Client: What stands out at this site?

Consultant: A valine on one of the target's helices, ringed by side chains from the starting binder's fourth helix. The target is an ArsR family transcriptional regulator from Desulfovibrionaceae. All the structures and binding changes here are computed predictions, not measurements.

Client: The target sequence is: MSKHYPEEVTESLRLHVLRSLVEVGGTTNDSILLTRAHKYAFESFGRDRFRAELRWMERNGLIEFKQIEDSDCYRVELLDYGNDVCHGREMLDGVQNPMLRR

The starting binder, our first lead, is: QKKKFKKAVKKLFKELIEKAKEKGLDEAAEKIDEYLEESKDSPEKAIYALFKISDIFYKDNDGDVPDDFFDFLFDINMELNKLIREEEE

Predicted starting complex, target first:
Amino acid sequence: MSKHYPEEVTESLRLHVLRSLVEVGGTTNDSILLTRAHKYAFESFGRDRFRAELRWMERNGLIEFKQIEDSDCYRVELLDYGNDVCHGREMLDGVQNPMLRR
Amino acid sequence: QKKKFKKAVKKLFKELIEKAKEKGLDEAAEKIDEYLEESKDSPEKAIYALFKISDIFYKDNDGDVPDDFFDFLFDINMELNKLIREEEE
């Protein structure tokens, strides 16, 4: 078995986040990203799950994901590797292949 | 350069205030105005203020935020990132 449906949806979400970061100009916060993801058919991802996916992306060098001071607010910044993965210059298991039709 | 940045940030935040009022979010509009004075002085303060504002809107509406308002926040975020890059050049 290659992948379960939830894994494919998760991998698509991660690519969507990278694309949103490229579009916004590299820096945004998790609330803006989450709301945008909900608009693009990822409404099944609650805030806690979405943040877990952002932490996964940070662990894999795609983004920087840092809490702003002592708030419940997080800055998300696209890293060079994340940009490369988004554009197909690099490949990472766990992120949908950007060279697929879109 | 610095005067140009302040003018641009003031314009963006005023647009955000007007949009919030259109959606009946008067408390949010007041918060945006409070952050405006801090934001015009530096790129870091401006982006920080935007992020705090967006988080307040998200939390105050229990995640049920008007889609077009957050689309507008995304556009403002994009424009602010452009201004920050220009300031760094």
């Amino acid at each position: 078995m290659s992948k379960h449906y939830p894994e494919e949806v998760t991998e698509s979400l991660r690519l969507h986040v990278l694309r949103s970061l490229v579009e916004v100009g590299g820096t945004t916060n998790d609330s803006i990203l989450l709301t945008r993801a909900h608009k693009y058919a990822f409404e099944s991802f609650g805030r806690d799950r979405f943040r877990a996916e952002l932490r996964w992306m940070e662990r894999n060098g795609l983004i920087e994901f840092k809490q702003i001071e002592d708030s419940d607010c997080y800055r998300v910044e696209l890293l060079d590797y994340g940009n490369d993965v988004c554009h197909g210059r690099e490949m990472l298991d766990g992120v949908q292949n950007p060279m697929l039709r879109r | 350069q610095k005067k140009k940045f302040k003018k641009a940030v003031k314009k963006l935040f005023k647009e955000l205030i007007e949009k919030a009022k259109e959606k009946g979010l008067d408390e949010a509009a007041e918060k945006i105005d409070e952050y405006l004075e801090e934001s015009k002085d530096s790129p870091e303060k401006a982006i920080y203020a935007l992020f705090k504002i967006s988080d307040i809107f998200y939390k105050d509406n229990d995640g049920d935020v008007p889609d077009d308002f957050f689309d507008f926040l995304f556009d403002i975020n994009m424009e602010l990132n452009k201004l920050i890059r220009e300031e760094e050049e």

The first candidate changes the binder's lysine 52 to methionine, asparagine 81 to phenylalanine and arginine 85 to phenylalanine. Is it predicted to bind less well?

Consultant: Lys52 has no steady contact, while Asn81 hydrogen-bonds to the target backbone at Val24 and Thr27, and Arg85 at Gly25. Yes, far less well. No reliable bound arrangement emerges, perhaps because phenylalanine cannot make those bonds.

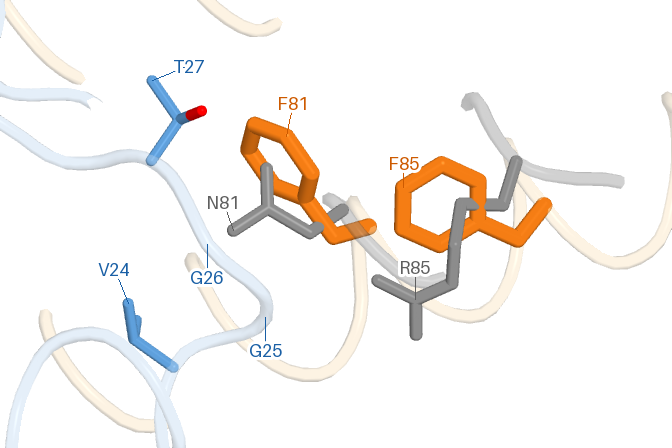
Asparagine 81 and arginine 85 to phenylalanine near target Val24 to Thr27, with old side chains gray, new ones orange and target residues blue. Each close-up shows one of several predicted models, with close polar atoms joined by dashes; only those that persist from model to model count as bonds in the text.

Client: Do tyrosine 48 to tryptophan, serine 54 to valine and phenylalanine 74 to lysine help, or are they a liability?

Consultant: On the target, Tyr48 touches Ile68, Ser54 hydrogen-bonds to Asn29, and Phe74 lies against Glu23, Val24, Ile32 and Arg36. Together they're a predicted liability. Tryptophan adds Glu69, but valine loses the hydrogen bond and lysine keeps only Arg36. Either loss could matter.

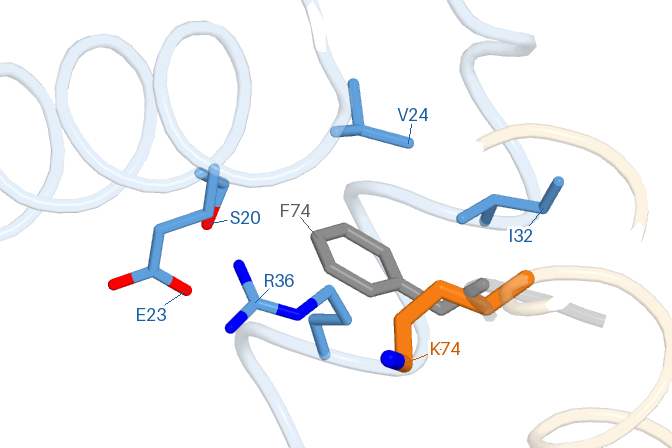
Phenylalanine 74 to lysine, with target Glu23, Val24, Ile32 and Arg36.

Client: What do aspartate 55 to asparagine, tyrosine 58 to aspartate and methionine 78 to lysine do to affinity?

Consultant: Asp55 pairs with the target's Arg47, Tyr58 touches its Ser31, Leu34 and Arg47, and Met78 its Val24. Predicted affinity holds steady. Asp58 takes over the salt bridge, plausibly compensating, Asn55 bonds to the target's Asp72 backbone, and Lys78 still reaches Val24. The lead stays.

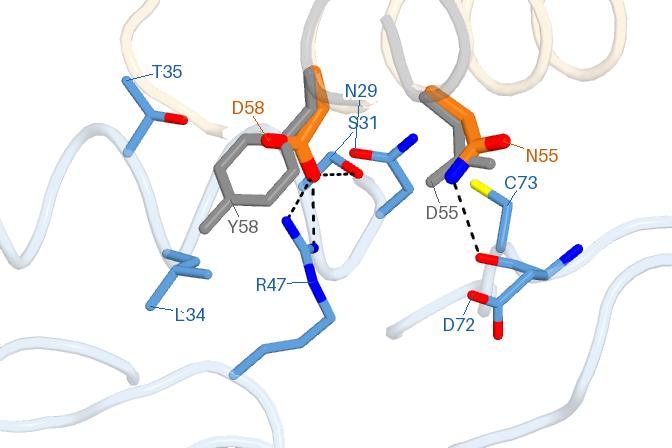
Aspartate 55 to asparagine and tyrosine 58 to aspartate, with target Ser31, Arg47 and Asp72.

Client: How would phenylalanine 74 to alanine change the interaction?

Consultant: That ring spans the target's Val24 and Ile32 patch. The substitution is expected to weaken binding greatly. Alanine only grazes Val24 and Arg36, probably leaving nonpolar surface uncovered.

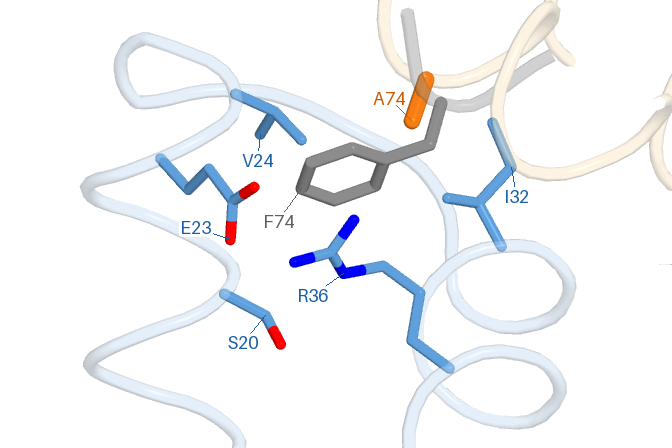
Phenylalanine 74 to alanine, with target Val24, Ile32 and Arg36.

Client: Is binding better after phenylalanine 74 to isoleucine, or not?

Consultant: This replaces the same ring. Not better; predicted binding is about unchanged, so the lead stays. Isoleucine merely brushes Val24 and Ile32, but the binder's Val65 and Asp67 gain contacts around the target's Thr35 and Lys39, which may compensate.

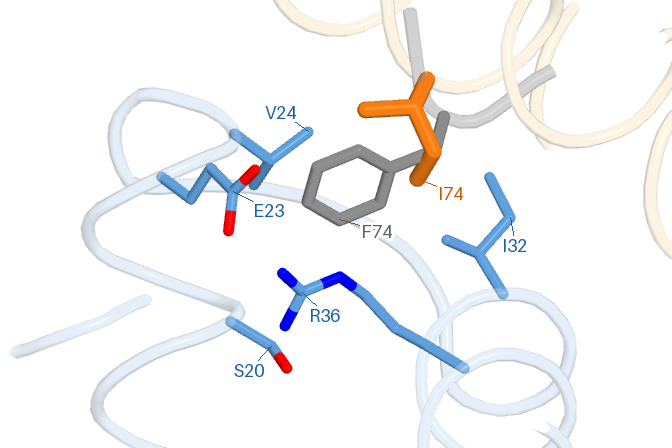
Phenylalanine 74 to isoleucine, with target Val24, Ile32 and Arg36.

Client: Does the phenylalanine 51 to isoleucine candidate bind less well than the current lead?

Consultant: Phe51, in the third helix, rests on the target's Thr27, Thr28, Asn29 and Ile68. No, it's predicted to bind better, and becomes the current lead. Isoleucine touches Asn29, Ile68, Cys73 and Arg75, while the binder's Leu73 and Asn77 now reach Ile32. The smaller side chain may let the helices settle closer.

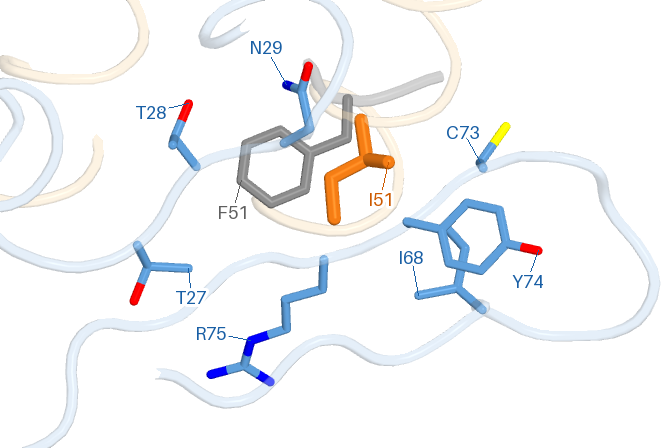
Phenylalanine 51 to isoleucine, with target Asn29, Ile68, Cys73 and Arg75.

Client: Is asparagine 77 to serine an improvement or a liability?

Consultant: Asn77 hydrogen-bonds to the target's Thr28 and Thr27 backbone, and touches Val24 and Ile32. It's a severe predicted liability. No dependable pose is found; serine is probably too short to supply the amide's bonds.

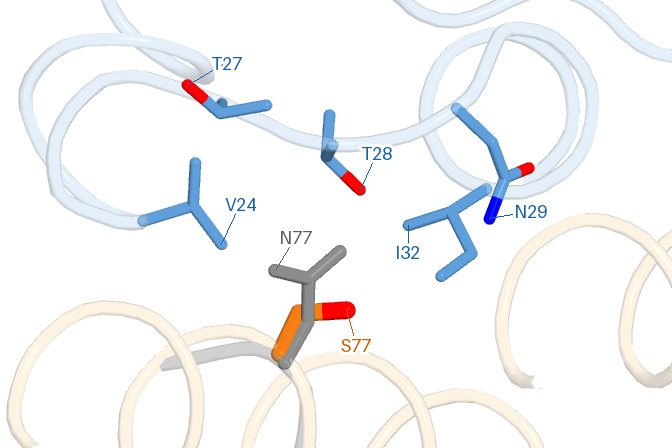
Asparagine 77 to serine, with target Val24, Thr27 and Thr28.

Client: What do tyrosine 48 to threonine, aspartate 71 to glutamate and methionine 78 to arginine do to affinity?

Consultant: Tyr48 touches the target's Ile68 and Glu69, Asp71 pairs with Lys39, and Met78 meets Val24. They raise predicted affinity, and all carry into the current lead. Thr48 keeps Ile68, Arg78 keeps Val24, and Glu71 has no steady partner. The binder's Ile51 and Tyr58 gain hydrogen bonds to Asn29 and Thr35, while Ser54 loses its hydrogen bond and Asp55 its salt bridge. No single substitution can take the credit.

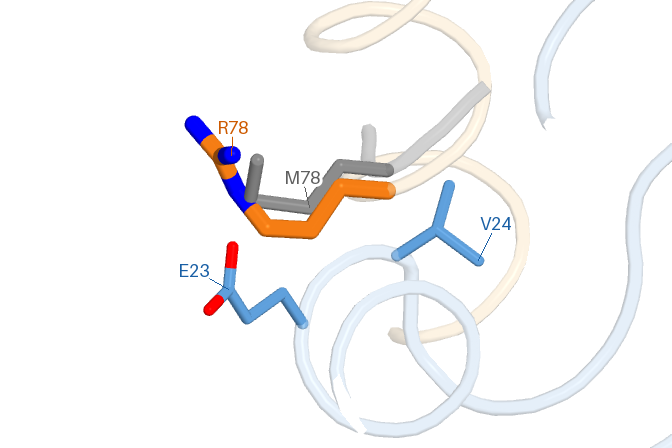
Methionine 78 to arginine, with target Glu23 and Val24.

Client: How would isoleucine 47 to leucine change the interaction?

Consultant: The binder's Ile47 sits against the target's Thr27. Modelled binding would weaken sharply. Leucine still touches Thr27, though the binder's Tyr58 loses its bond to Thr35. The contacts hardly explain so large a drop.

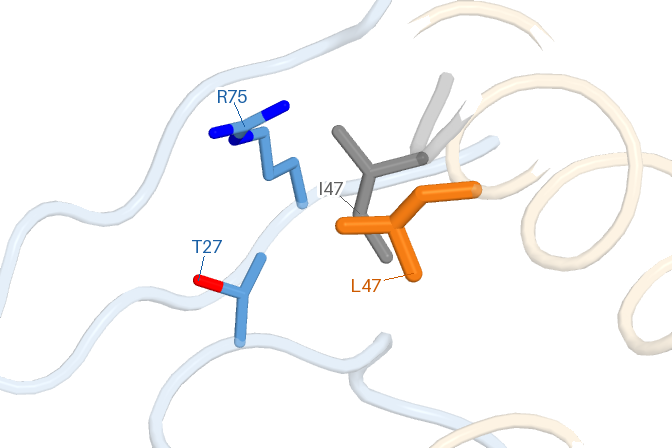
Isoleucine 47 to leucine, with target Thr27 and Arg75.

Client: Is binding better after isoleucine 47 to leucine, leucine 50 to asparagine and lysine 82 to arginine?

Consultant: Of these, only Ile47 steadily touches the target, at Thr27. No, it's predicted to be worse. Contacts shift as with leucine alone, leaving the milder drop unexplained.

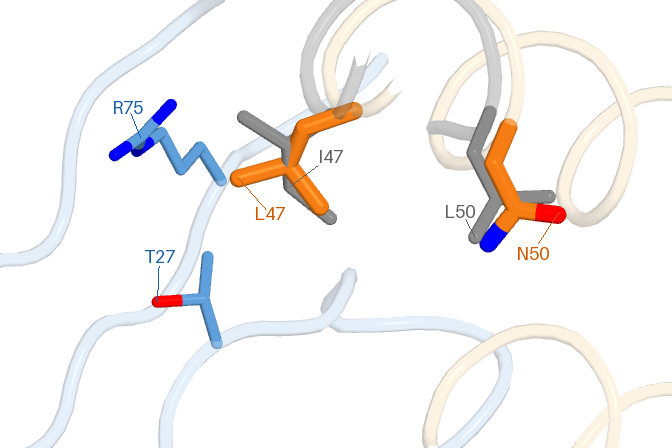
Isoleucine 47 to leucine and leucine 50 to asparagine, with target Thr27 and Arg75.

Client: Does the isoleucine 47 to valine candidate bind less well?

Consultant: The Thr27 contact is again at stake. Yes, less well in the prediction. Valine only skims the target's Thr27 and Arg75. Taken with leucine, this suggests that both length and branching matter.

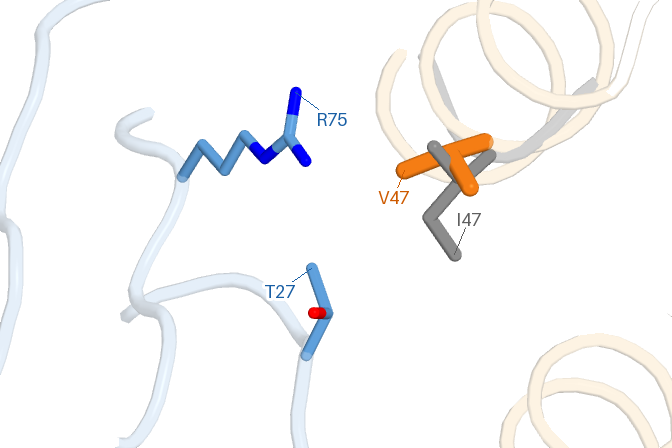
Isoleucine 47 to valine, with target Thr27 and Arg75.

Client: Does alanine 28 to glutamate improve binding, or is it a liability?

Consultant: Ala28, in the binder's second helix, has no steady target contact. It's a predicted liability. Glutamate makes none either, so the interface offers no explanation.

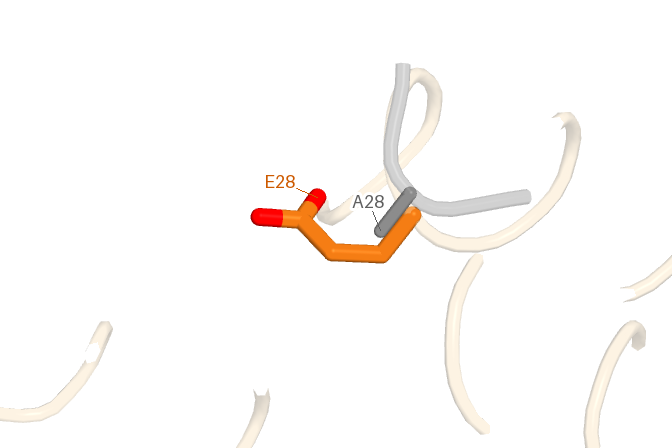
Alanine 28 to glutamate, with no target residue near enough to draw.

Client: What do isoleucine 47 to leucine, tyrosine 58 to aspartate and asparagine 77 to serine do to affinity?

Consultant: Ile47 touches the target's Thr27, Tyr58 bonds to Ser31 and Thr35, and Asn77 to Thr27 and Thr28. They lower predicted affinity greatly. Asp58 pairs with the target's Arg47, but Ser77 makes no hydrogen bonds, and the binder's Glu44 loses its salt bridge to Arg75. Leu47 and Ser77 each hurt alone, so both are suspects.

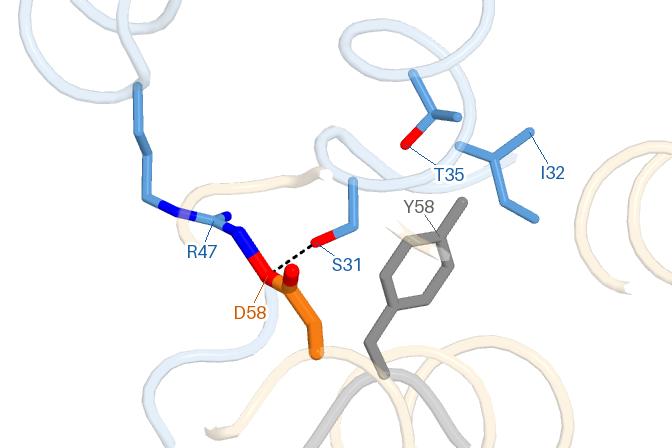
Tyrosine 58 to aspartate, with target Ser31, Thr35 and Arg47.

Client: How would serine 54 to glutamine, tyrosine 58 to asparagine and asparagine 77 to serine change the interaction?

Consultant: Ser54 grazes the target's Asn29 and Ile32, while Tyr58 and Asn77 make the bonds just described. They would weaken predicted binding considerably. Gln54 bonds to Asn29, but Asn58 and Ser77 scarcely reach the target, which probably outweighs that.

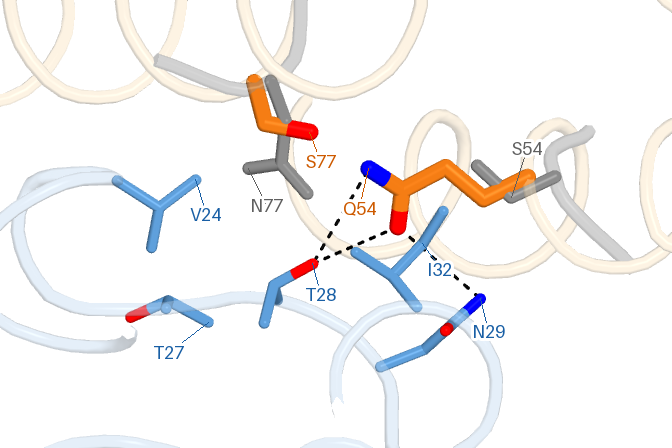
Asparagine 77 to serine and serine 54 to glutamine, with target Thr28, Asn29 and Ile32.

Client: Is binding better after serine 54 to alanine alone?

Consultant: Ser54 has only those glancing contacts. Not better; it's predicted to be much the same, and the lead stays. Alanine nestles against the target's Asn29 and Ile32, so the hydroxyl seems dispensable.

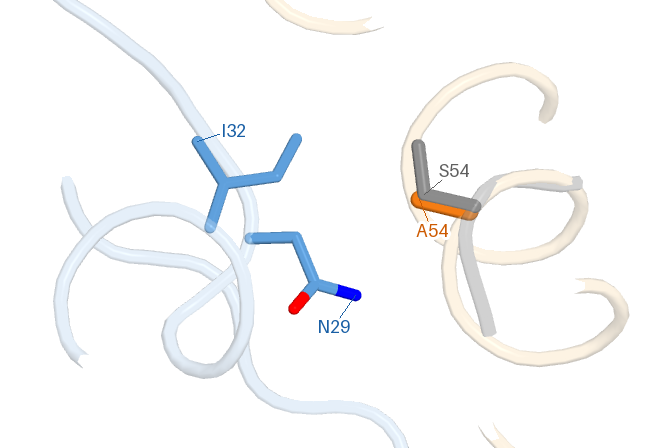
Serine 54 to alanine, with target Asn29 and Ile32.

Client: With glutamate 44 to asparagine, tyrosine 58 to glycine and asparagine 77 to leucine, does the candidate bind less well?

Consultant: Glu44 pairs with the target's Arg75, Tyr58 bonds to Ser31 and Thr35, and Asn77 to Thr27 and Thr28. Yes, it's expected to bind less well. All those polar links disappear, a likely cause, though Leu77 does cover Val24 and Ile32.

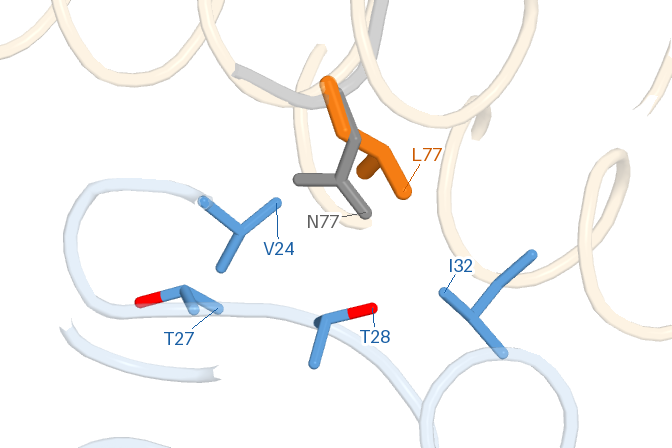
Asparagine 77 to leucine, with target Val24, Thr27, Thr28 and Ile32.

Client: Are isoleucine 51 to leucine, tyrosine 58 to aspartate and arginine 78 to lysine an improvement or a liability?

Consultant: Ile51 touches the target's Thr28, Asn29, Ile68 and Arg75, Tyr58 its Ser31 and Thr35, and Arg78 its Val24. Neither; they're predicted to be neutral, so the lead stays. Leu51 and Lys78 keep those contacts, and Asp58's salt bridge to the target's Arg47 may offset the lost tyrosine.

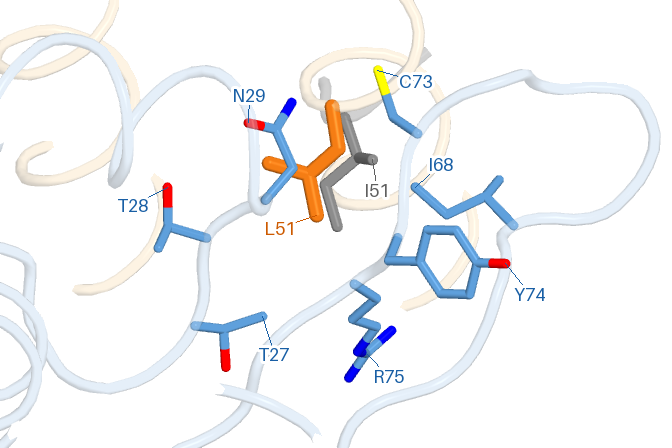
Isoleucine 51 to leucine, with target Thr28, Asn29, Ile68 and Arg75.

Client: Which design comes out best?

Consultant: The one combining tyrosine 48 to threonine, phenylalanine 51 to isoleucine, aspartate 71 to glutamate and methionine 78 to arginine. It's predicted to bind far better than the start, with a confidently modelled interface.

Its sequence is: QKKKFKKAVKKLFKELIEKAKEKGLDEAAEKIDEYLEESKDSPEKAITALIKISDIFYKDNDGDVPDDFFEFLFDINRELNKLIREEEE

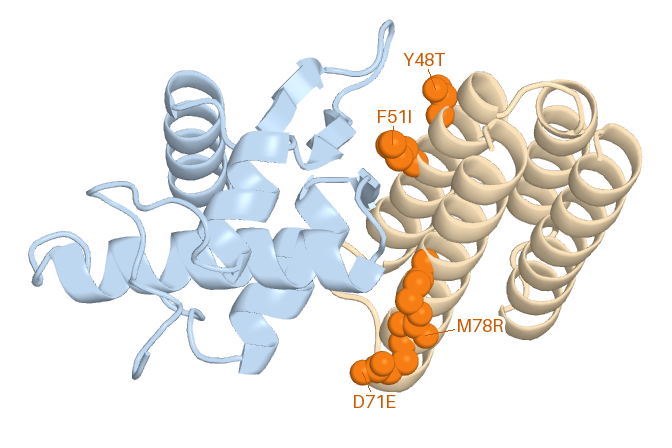
The final complex, target pale blue and binder pale orange, with side chains that differ from the start as orange spheres.

Client: So what does this target want from a binder?

Consultant: On the binder's fourth helix, the predictions favor a large nonpolar residue at 74 over the target's Val24 and Ile32, and asparagine at 77, bonding to Thr27 and Thr28. Polar Asn81 and Arg85 look worth keeping for the target's backbone, though they only change together. On the third helix, they favor isoleucine at 47 against Thr27, and an aliphatic residue at 51 between Asn29 and Ile68. Position 54 can be serine or alanine, and within combinations, 58 accepts tyrosine or aspartate and 78 various long side chains.

They disfavor alanine at 74, serine at 77, leucine or valine at 47, glutamate at 28, and trading the interface's hydrogen-bonding side chains wholesale for nonpolar ones.